Side-chain mutations in a minibinder against a YlbF family regulator

The target was a YlbF family regulator from Oscillospiraceae.

Target sequence: MNIIDETRALGRTLQQDPRYDRLQEATAKCDKDKELQDLIGNFNLLRMNLNAEMQKNPQDTDKINQMKADLQKAYDATMENANMTQYSVAQKEMQDLLNRMAGILNQCAQGADPATADYNPCTHDCSTCGGGCH

Starting binder sequence: QIRFSLKLILLYFELTQAMMRGDVEAVKEVVDKLKNNSGNPEEVVEFIKEWKSIFKNSDDDDDDMKEAKKIFLEEADEILKELEKRQ

Co-folded model of the target and the binder:
Amino acid sequence: MNIIDETRALGRTLQQDPRYDRLQEATAKCDKDKELQDLIGNFNLLRMNLNAEMQKNPQDTDKINQMKADLQKAYDATMENANMTQYSVAQKEMQDLLNRMAGILNQCAQGADPATADYNPCTHDCSTCGGGCH
Amino acid sequence: QIRFSLKLILLYFELTQAMMRGDVEAVKEVVDKLKNNSGNPEEVVEFIKEWKSIFKNSDDDDDDMKEAKKIFLEEADEILKELEKRQ
Repeated sequence: MNIIDETRALGRTLQQDPRYDRLQEATAKCDKDKELQDLIGNFNLLRMNLNAEMQKNPQDTDKINQMKADLQKAYDATMENANMTQYSVAQKEMQDLLNRMAGILNQCAQGADPATADYNPCTHDCSTCGGGCH
Repeated sequence: QIRFSLKLILLYFELTQAMMRGDVEAVKEVVDKLKNNSGNPEEVVEFIKEWKSIFKNSDDDDDDMKEAKKIFLEEADEILKELEKRQ
């Protein structure tokens, strides 16, 4: 079995991982959540209005500061949505898995023993991550 | 108006928060995630265009915010070049 065949097998195993299933489920829930889609739409509208206001000459600083505050509130409301929270957690878990997989491969490419190469997501610090941060 | 995938919407929120805090390291993390683009190239291009416009029109930033904007703009141009090559 060549290295590309092994990589395809790893891809199949990745799609059997519970993190993959949770991410797919969370995505579907967000897509069906009309309240969340309205929150995202409102955030985007406020963002677009702030950008338009910032392009005016002269700028109305008080209006811009109020629009920034409103944008922060819209962000907070969006991130408090249960399905969006579930999505952000699932996305982070999948990203952490992908980072660990890439980290192991990078260490092996640097000469590390595959039997002991592992991610170290800089839980100690980046200068001691066995050169994996570099 | 371009509809972003959920992943890119999350990145947009992350970049918004990083810029509001002046958090240079968080901006670098958003850039890294954009470089590893897992979404539609067209939405990444629109993401970058919108933020370039936002950064062009803000002049009252402290030094950390100015550095964060510079880093984003430099890396965004590299991302756009790489996306063009994939065509």

All structures and binding effects described here were computational predictions, not experimental measurements.

The first candidate changed the binder's L to F at position 10 and Q to D at position 17, and predicted binding weakened relative to the starting design. In the first helix, L10 had lain against target M79, M84, Y87, S88 and Q91, whereas F10 reached only the methionines. Binder Q17 had hydrogen-bonded to target Q72 and rested on Y75, but the shorter D17 made no lasting contact. Either loss could have mattered, and the starting design remained the current lead.

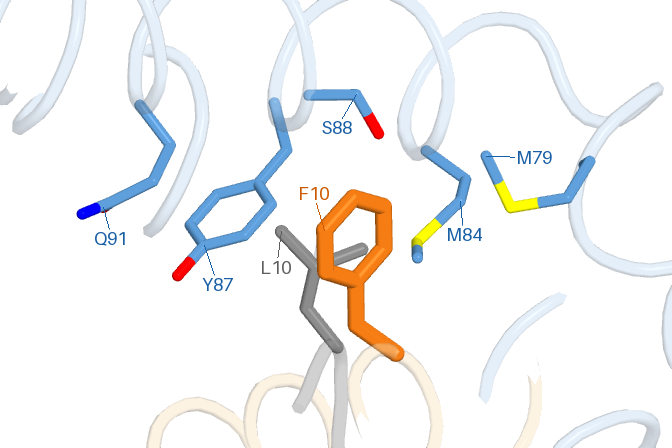
L to F at position 10, with the old side chain in gray, the new one in orange, and target M79, M84, Y87, S88 and Q91 in blue. Only one of the repeated predictions is pictured each time, with dashes for its possible hydrogen bonds; the text goes by what most predictions agree on, which may be fewer bonds.

Mutating L to Y at position 6 seemed to help predicted binding. The binder shifted, and Y6 kept the leucine's contacts with target T27, C30 and Y87 while adding I40 and M84 and hydrogen-bonding to D31 and Q37. A large ring tipped with a hydroxyl probably suited this mixed nonpolar and polar patch. This candidate became the current lead.

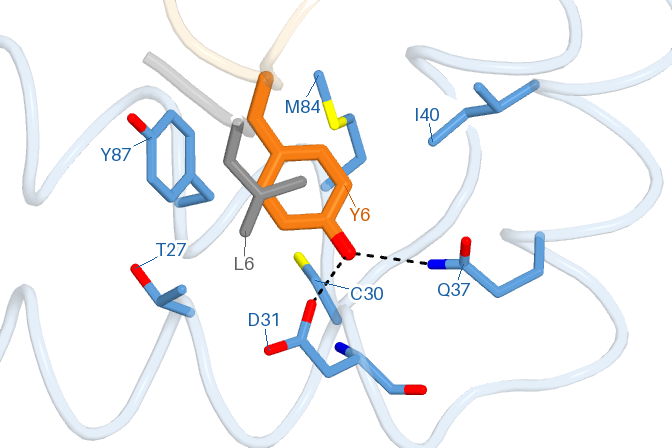
L to Y at position 6, with target T27, C30, D31, Q37, I40, M84 and Y87.

The candidate with L to Y at position 10 was predicted to be an impaired binder. Y10 gained a hydrogen bond to target S88 but lost contact with Y87, suggesting that a polar bond did not make up for the fit of the branched leucine. The mutation was dropped.

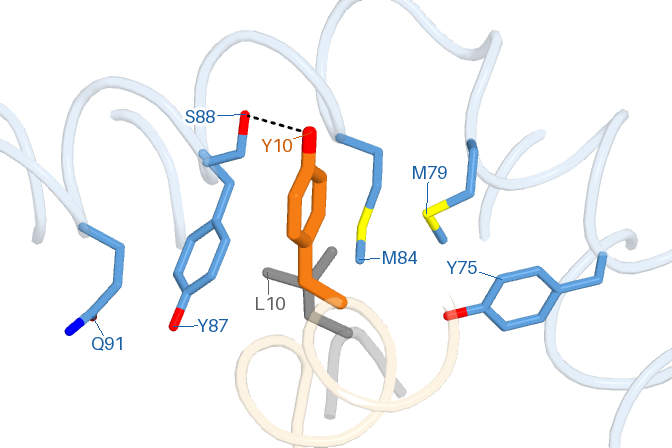
L to Y at position 10, with target M79, M84, Y87 and S88.

With I to K at position 2 and E to Y at position 50, modelled binding improved. Position 2, in the binder's opening loop, kept its backbone hydrogen bond to target R47. In the third helix, Y50 gave up the glutamate's salt bridge with R47 but lay against both R47 and N51. The pose shifted, bringing binder R3 and F4 onto target N44. Neither mutation could be credited alone, and both entered the current lead.

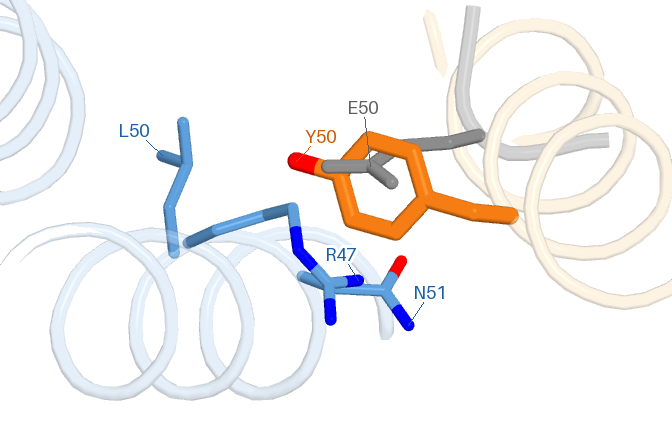
E to Y at position 50, with target R47, L50 and N51.

Built from the current lead, the candidate with I to F at position 9 and I to N at position 54 was predicted to be the weaker binder. In the first helix, F9 kept the isoleucine's contacts with target I40, F43 and Y75 and added T78, M79 and M84. In the third, N54 traded packing against target N51 and M54 for a hydrogen bond to N51. Crowding at position 9 or lost nonpolar contact at 54 could have been responsible, and neither mutation was kept.

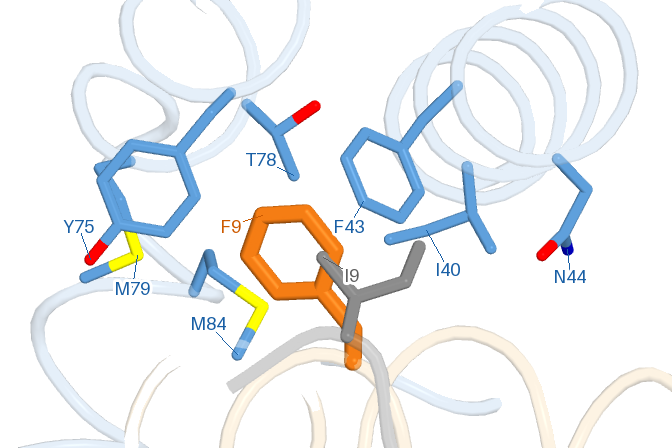
I to F at position 9, with target I40, F43, Y75, T78, M79 and M84.

For I to K at position 9 with K to E at position 33, predicted binding weakened sharply. K9 only grazed target I40, as might be expected of a charge facing a hydrophobic patch. In the binder's second helix, K33 had hydrogen-bonded to target Q91 and lain along Q91 and Q95, whereas E33 merely brushed Q95. The pair was discarded.

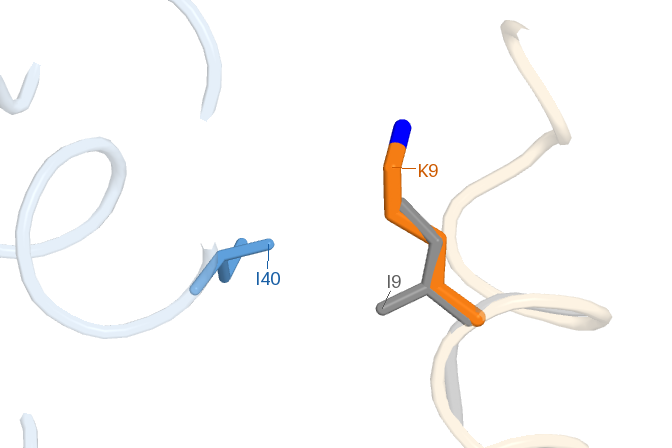
I to K at position 9, with target I40 and the old binder laid onto the new pose.

Mutating K to F at position 2 and N to E at position 57 appeared to hurt predicted binding badly. The backbone hydrogen bond at position 2 moved from target R47 to N44. Binder N57, in the third helix, had hydrogen-bonded to target Q55 and Q59, but E57 found no steady partner. The damage could not be assigned to either site, and the current lead stood.

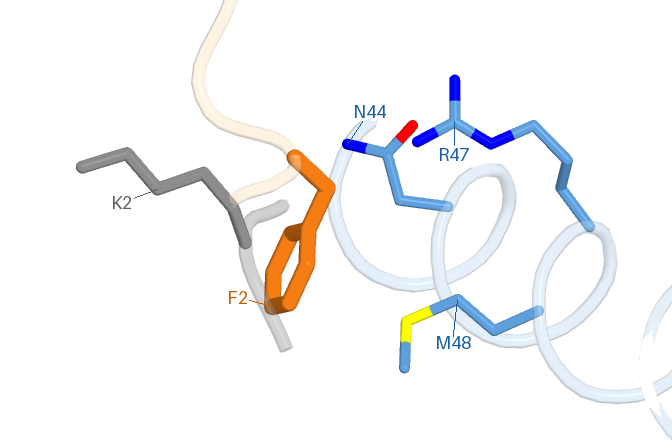
K to F at position 2, with target N44, R47 and M48.

The candidate with I to M at position 9 and I to W at position 54 was computed to be a poorer binder. The flexible M9 touched target I40 but no longer F43 or Y75. The bulky W54 lay against target R47, L50 and N51 and left M54. The pose also shifted, breaking the opening loop's hydrogen bonds to the target. Both isoleucines were retained.

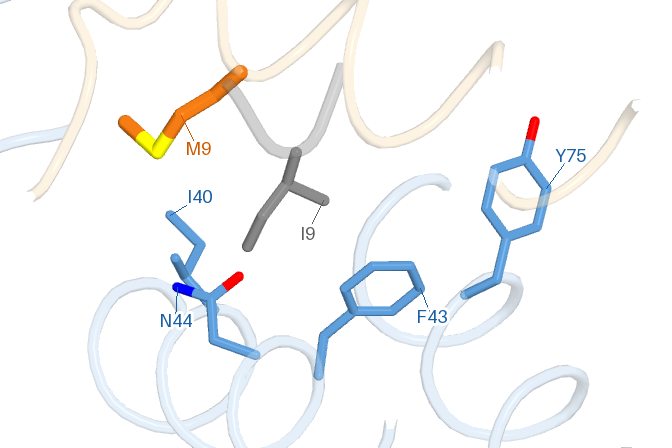
I to M at position 9, with target I40, F43, N44 and Y75.

With F to L at position 4, modelled binding was essentially unchanged. In the opening loop, F4 had lain against target R47 and hydrogen-bonded through its backbone to N44, while L4 hardly reached either. In the shifted pose, binder Y6 gained hydrogen bonds to target Q37 and the D31 backbone, perhaps compensating. The current lead kept F4.

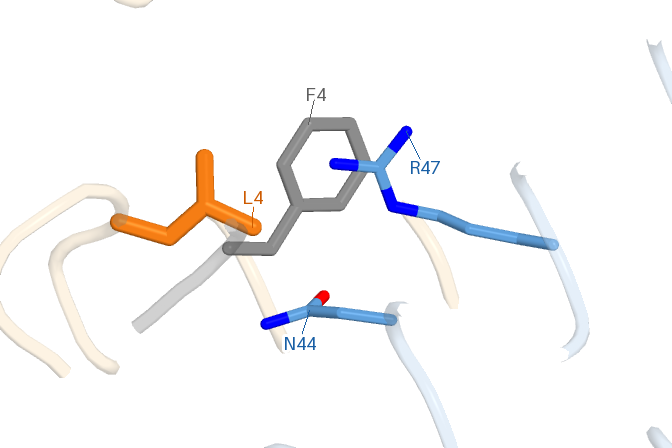
F to L at position 4, with target N44 and R47.

The next candidate, with K to R at position 2 and E to V at position 29, was predicted to bind more weakly than the current lead. The binder adopted a different pose, with R2 forming a salt bridge to target D31 in place of the backbone bond to R47. In the second helix, V29 lost the glutamate's faint contact with target Q95 and N99. The new charge pair thus came with a rearranged interface, and neither mutation was kept.

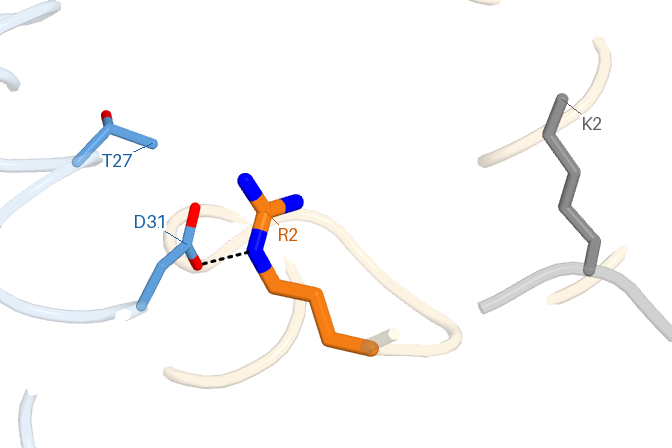
K to R at position 2, with target T27 and D31 and the old binder laid onto the new pose.

For Y to D at position 50, predicted binding fell steeply. D50 formed a salt bridge with target R47, but the ring's packing against R47 and N51 vanished, and the opening loop lost contacts with N44 and R47 as the pose shifted. The arginine apparently favored a broad aromatic surface over a small opposite charge here. Y50 stayed.

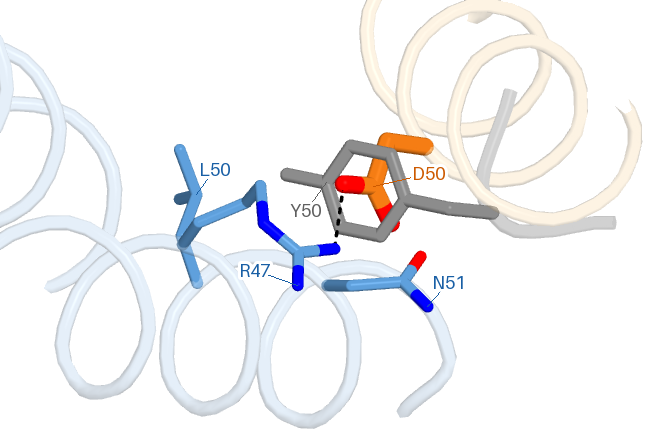
Y to D at position 50, with target R47, L50 and N51.

Mutating R to P at position 3 seemed to benefit predicted binding. P3 rested on target N44 as R3 had, and binder N57 gained contact with target M54. The contacts explained little, although proline may have stiffened the opening loop or removed a positive charge near target R47. This candidate became the current lead.

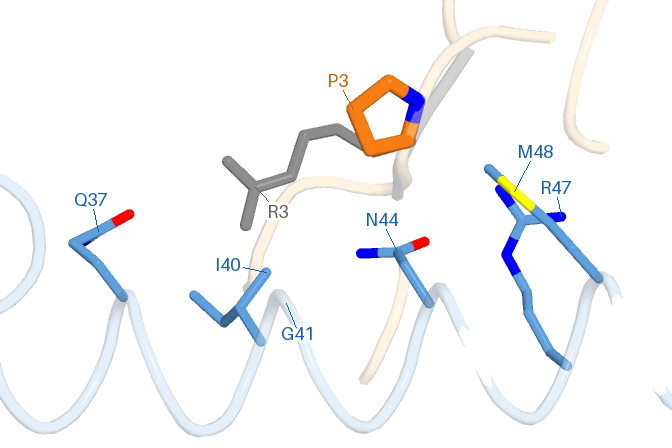
R to P at position 3, with target Q37, I40, N44, R47 and M48.

Made in this new lead, Y to D at position 50 gave a binder predicted to be impaired. D50 touched target R47, formed a salt bridge with it and hydrogen-bonded to N51, but binder Y12 lost its contacts with target F43, R47 and L71. The tyrosine at position 50 may have helped seat its neighbors, and it was again retained.

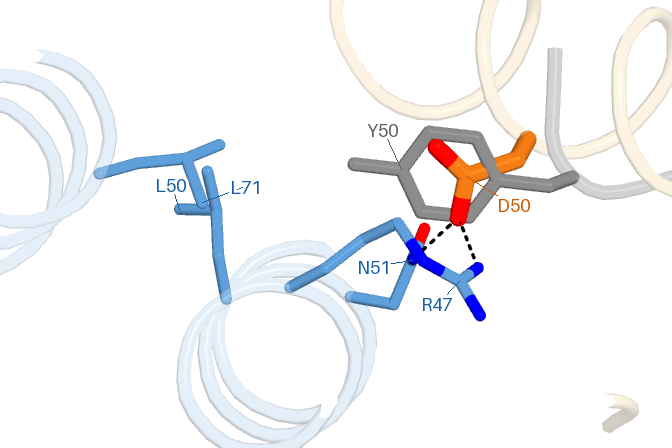
Y to D at position 50, with target R47, L50, N51 and L71.

With F to L at position 4, now beside P3, modelled binding was much weaker. L4 preserved the contacts with target N44 and R47, yet binder S53 and I54 lost contact with target N51, and I54 also left M54. The local contacts did not explain so large an effect. A mutation that had been neutral in one background was costly in another, and F4 stayed.

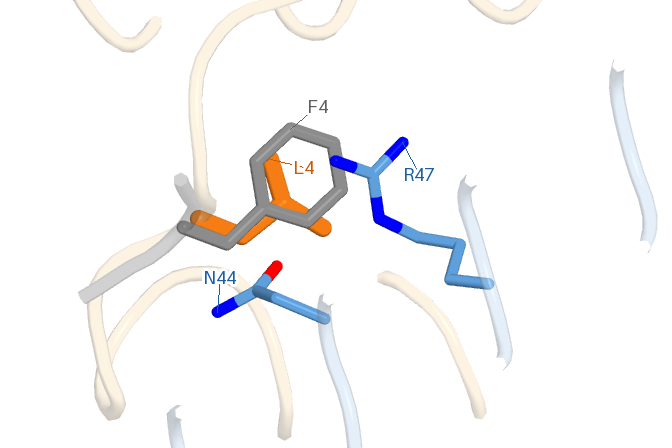
F to L at position 4, with target N44 and R47.

The candidate made from the current lead by mutating E to S at position 29 was predicted to bind neither more strongly nor more weakly. The short serine lost the glutamate's contact with target Q95, suggesting that this contact contributed little. The current lead was unchanged.

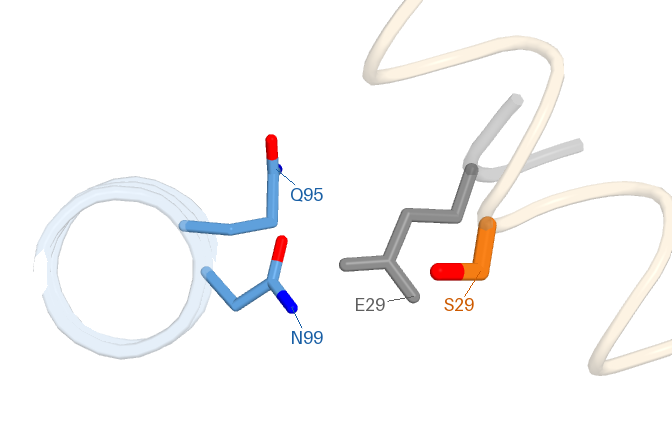
E to S at position 29, with target Q95 and N99.

For L to Y at position 10, tested in the current lead, predicted binding weakened. Y10 touched target S88 and Q91 but left M79 and Y87. Every aromatic replacement here had lost Y87, suggesting a site better shaped for leucine, which was kept.

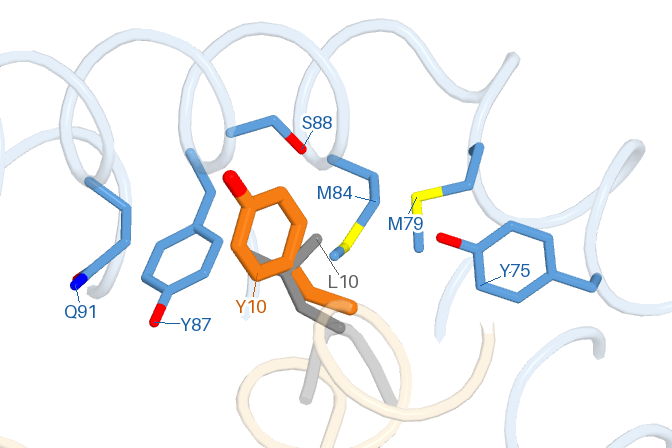
L to Y at position 10, with target M79, Y87, S88 and Q91.

Mutating I to Y at position 9 seemed to hurt predicted binding. Y9 kept target I40, F43 and Y75, added T78 and M84, and hydrogen-bonded to T78 and the backbones of A74 and Y75. These gains did not explain the outcome, though burying a larger, partly polar side chain may have carried a cost. I9 was retained.

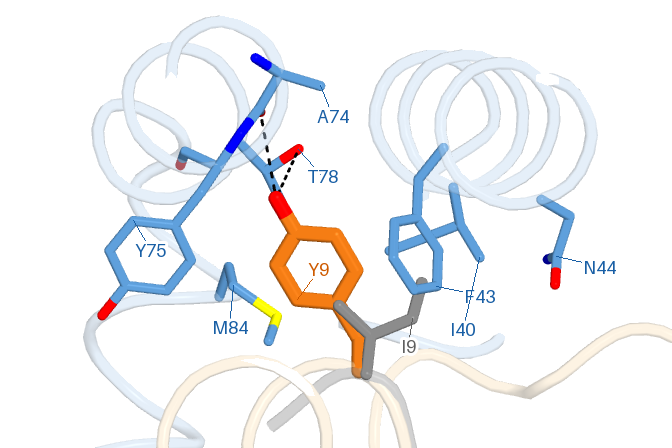
I to Y at position 9, with target I40, F43, A74, Y75, T78 and M84.

The best design overall carried I to K at position 2, R to P at position 3, L to Y at position 6 and E to Y at position 50. It was predicted to bind far better than the starting design, with a confidently modelled interface.

Final binder sequence: QKPFSYKLILLYFELTQAMMRGDVEAVKEVVDKLKNNSGNPEEVVEFIKYWKSIFKNSDDDDDDMKEAKKIFLEEADEILKELEKRQ

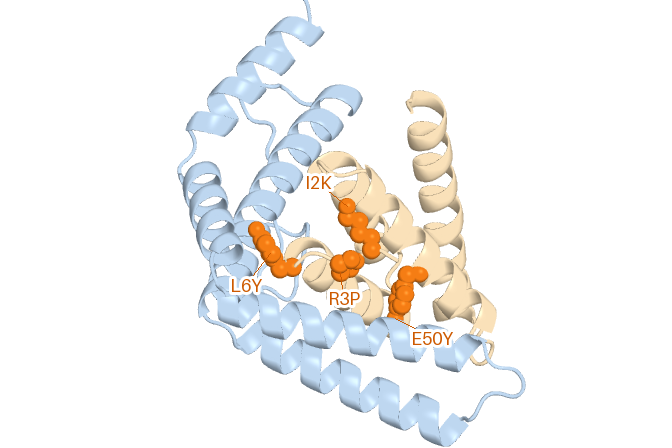
The final complex, with the target in pale blue, the binder in pale orange, and side chains that differ from the start as orange spheres.

The predictions favored a first helix with tyrosine at position 6, packed among target C30, I40, M84 and Y87 and hydrogen-bonded to D31. Beside it they favored branched aliphatic side chains: I9 against target I40, F43 and Y75, and L10 against M79, Y87 and S88. Binder Y12 and F13 completed this face against target F43, R47, L71 and Y75.

Around target N44 and R47, the preferred binder had P3 and F4 in a loop held by backbone hydrogen bonds, and an aromatic ring at position 50. Binder I54 supplied nonpolar contact with target M54, while S53, N57 and K33 hydrogen-bonded to the target's polar side chains or backbone, although these positions were never mutated alone. Position 29 tolerated serine. The predictions argued against aromatic residues at positions 9 and 10, aspartate at 50, leucine at 4 beside P3 and, less certainly, a charge at 9. Added hydrogen bonds and salt bridges did not by themselves improve predicted binding.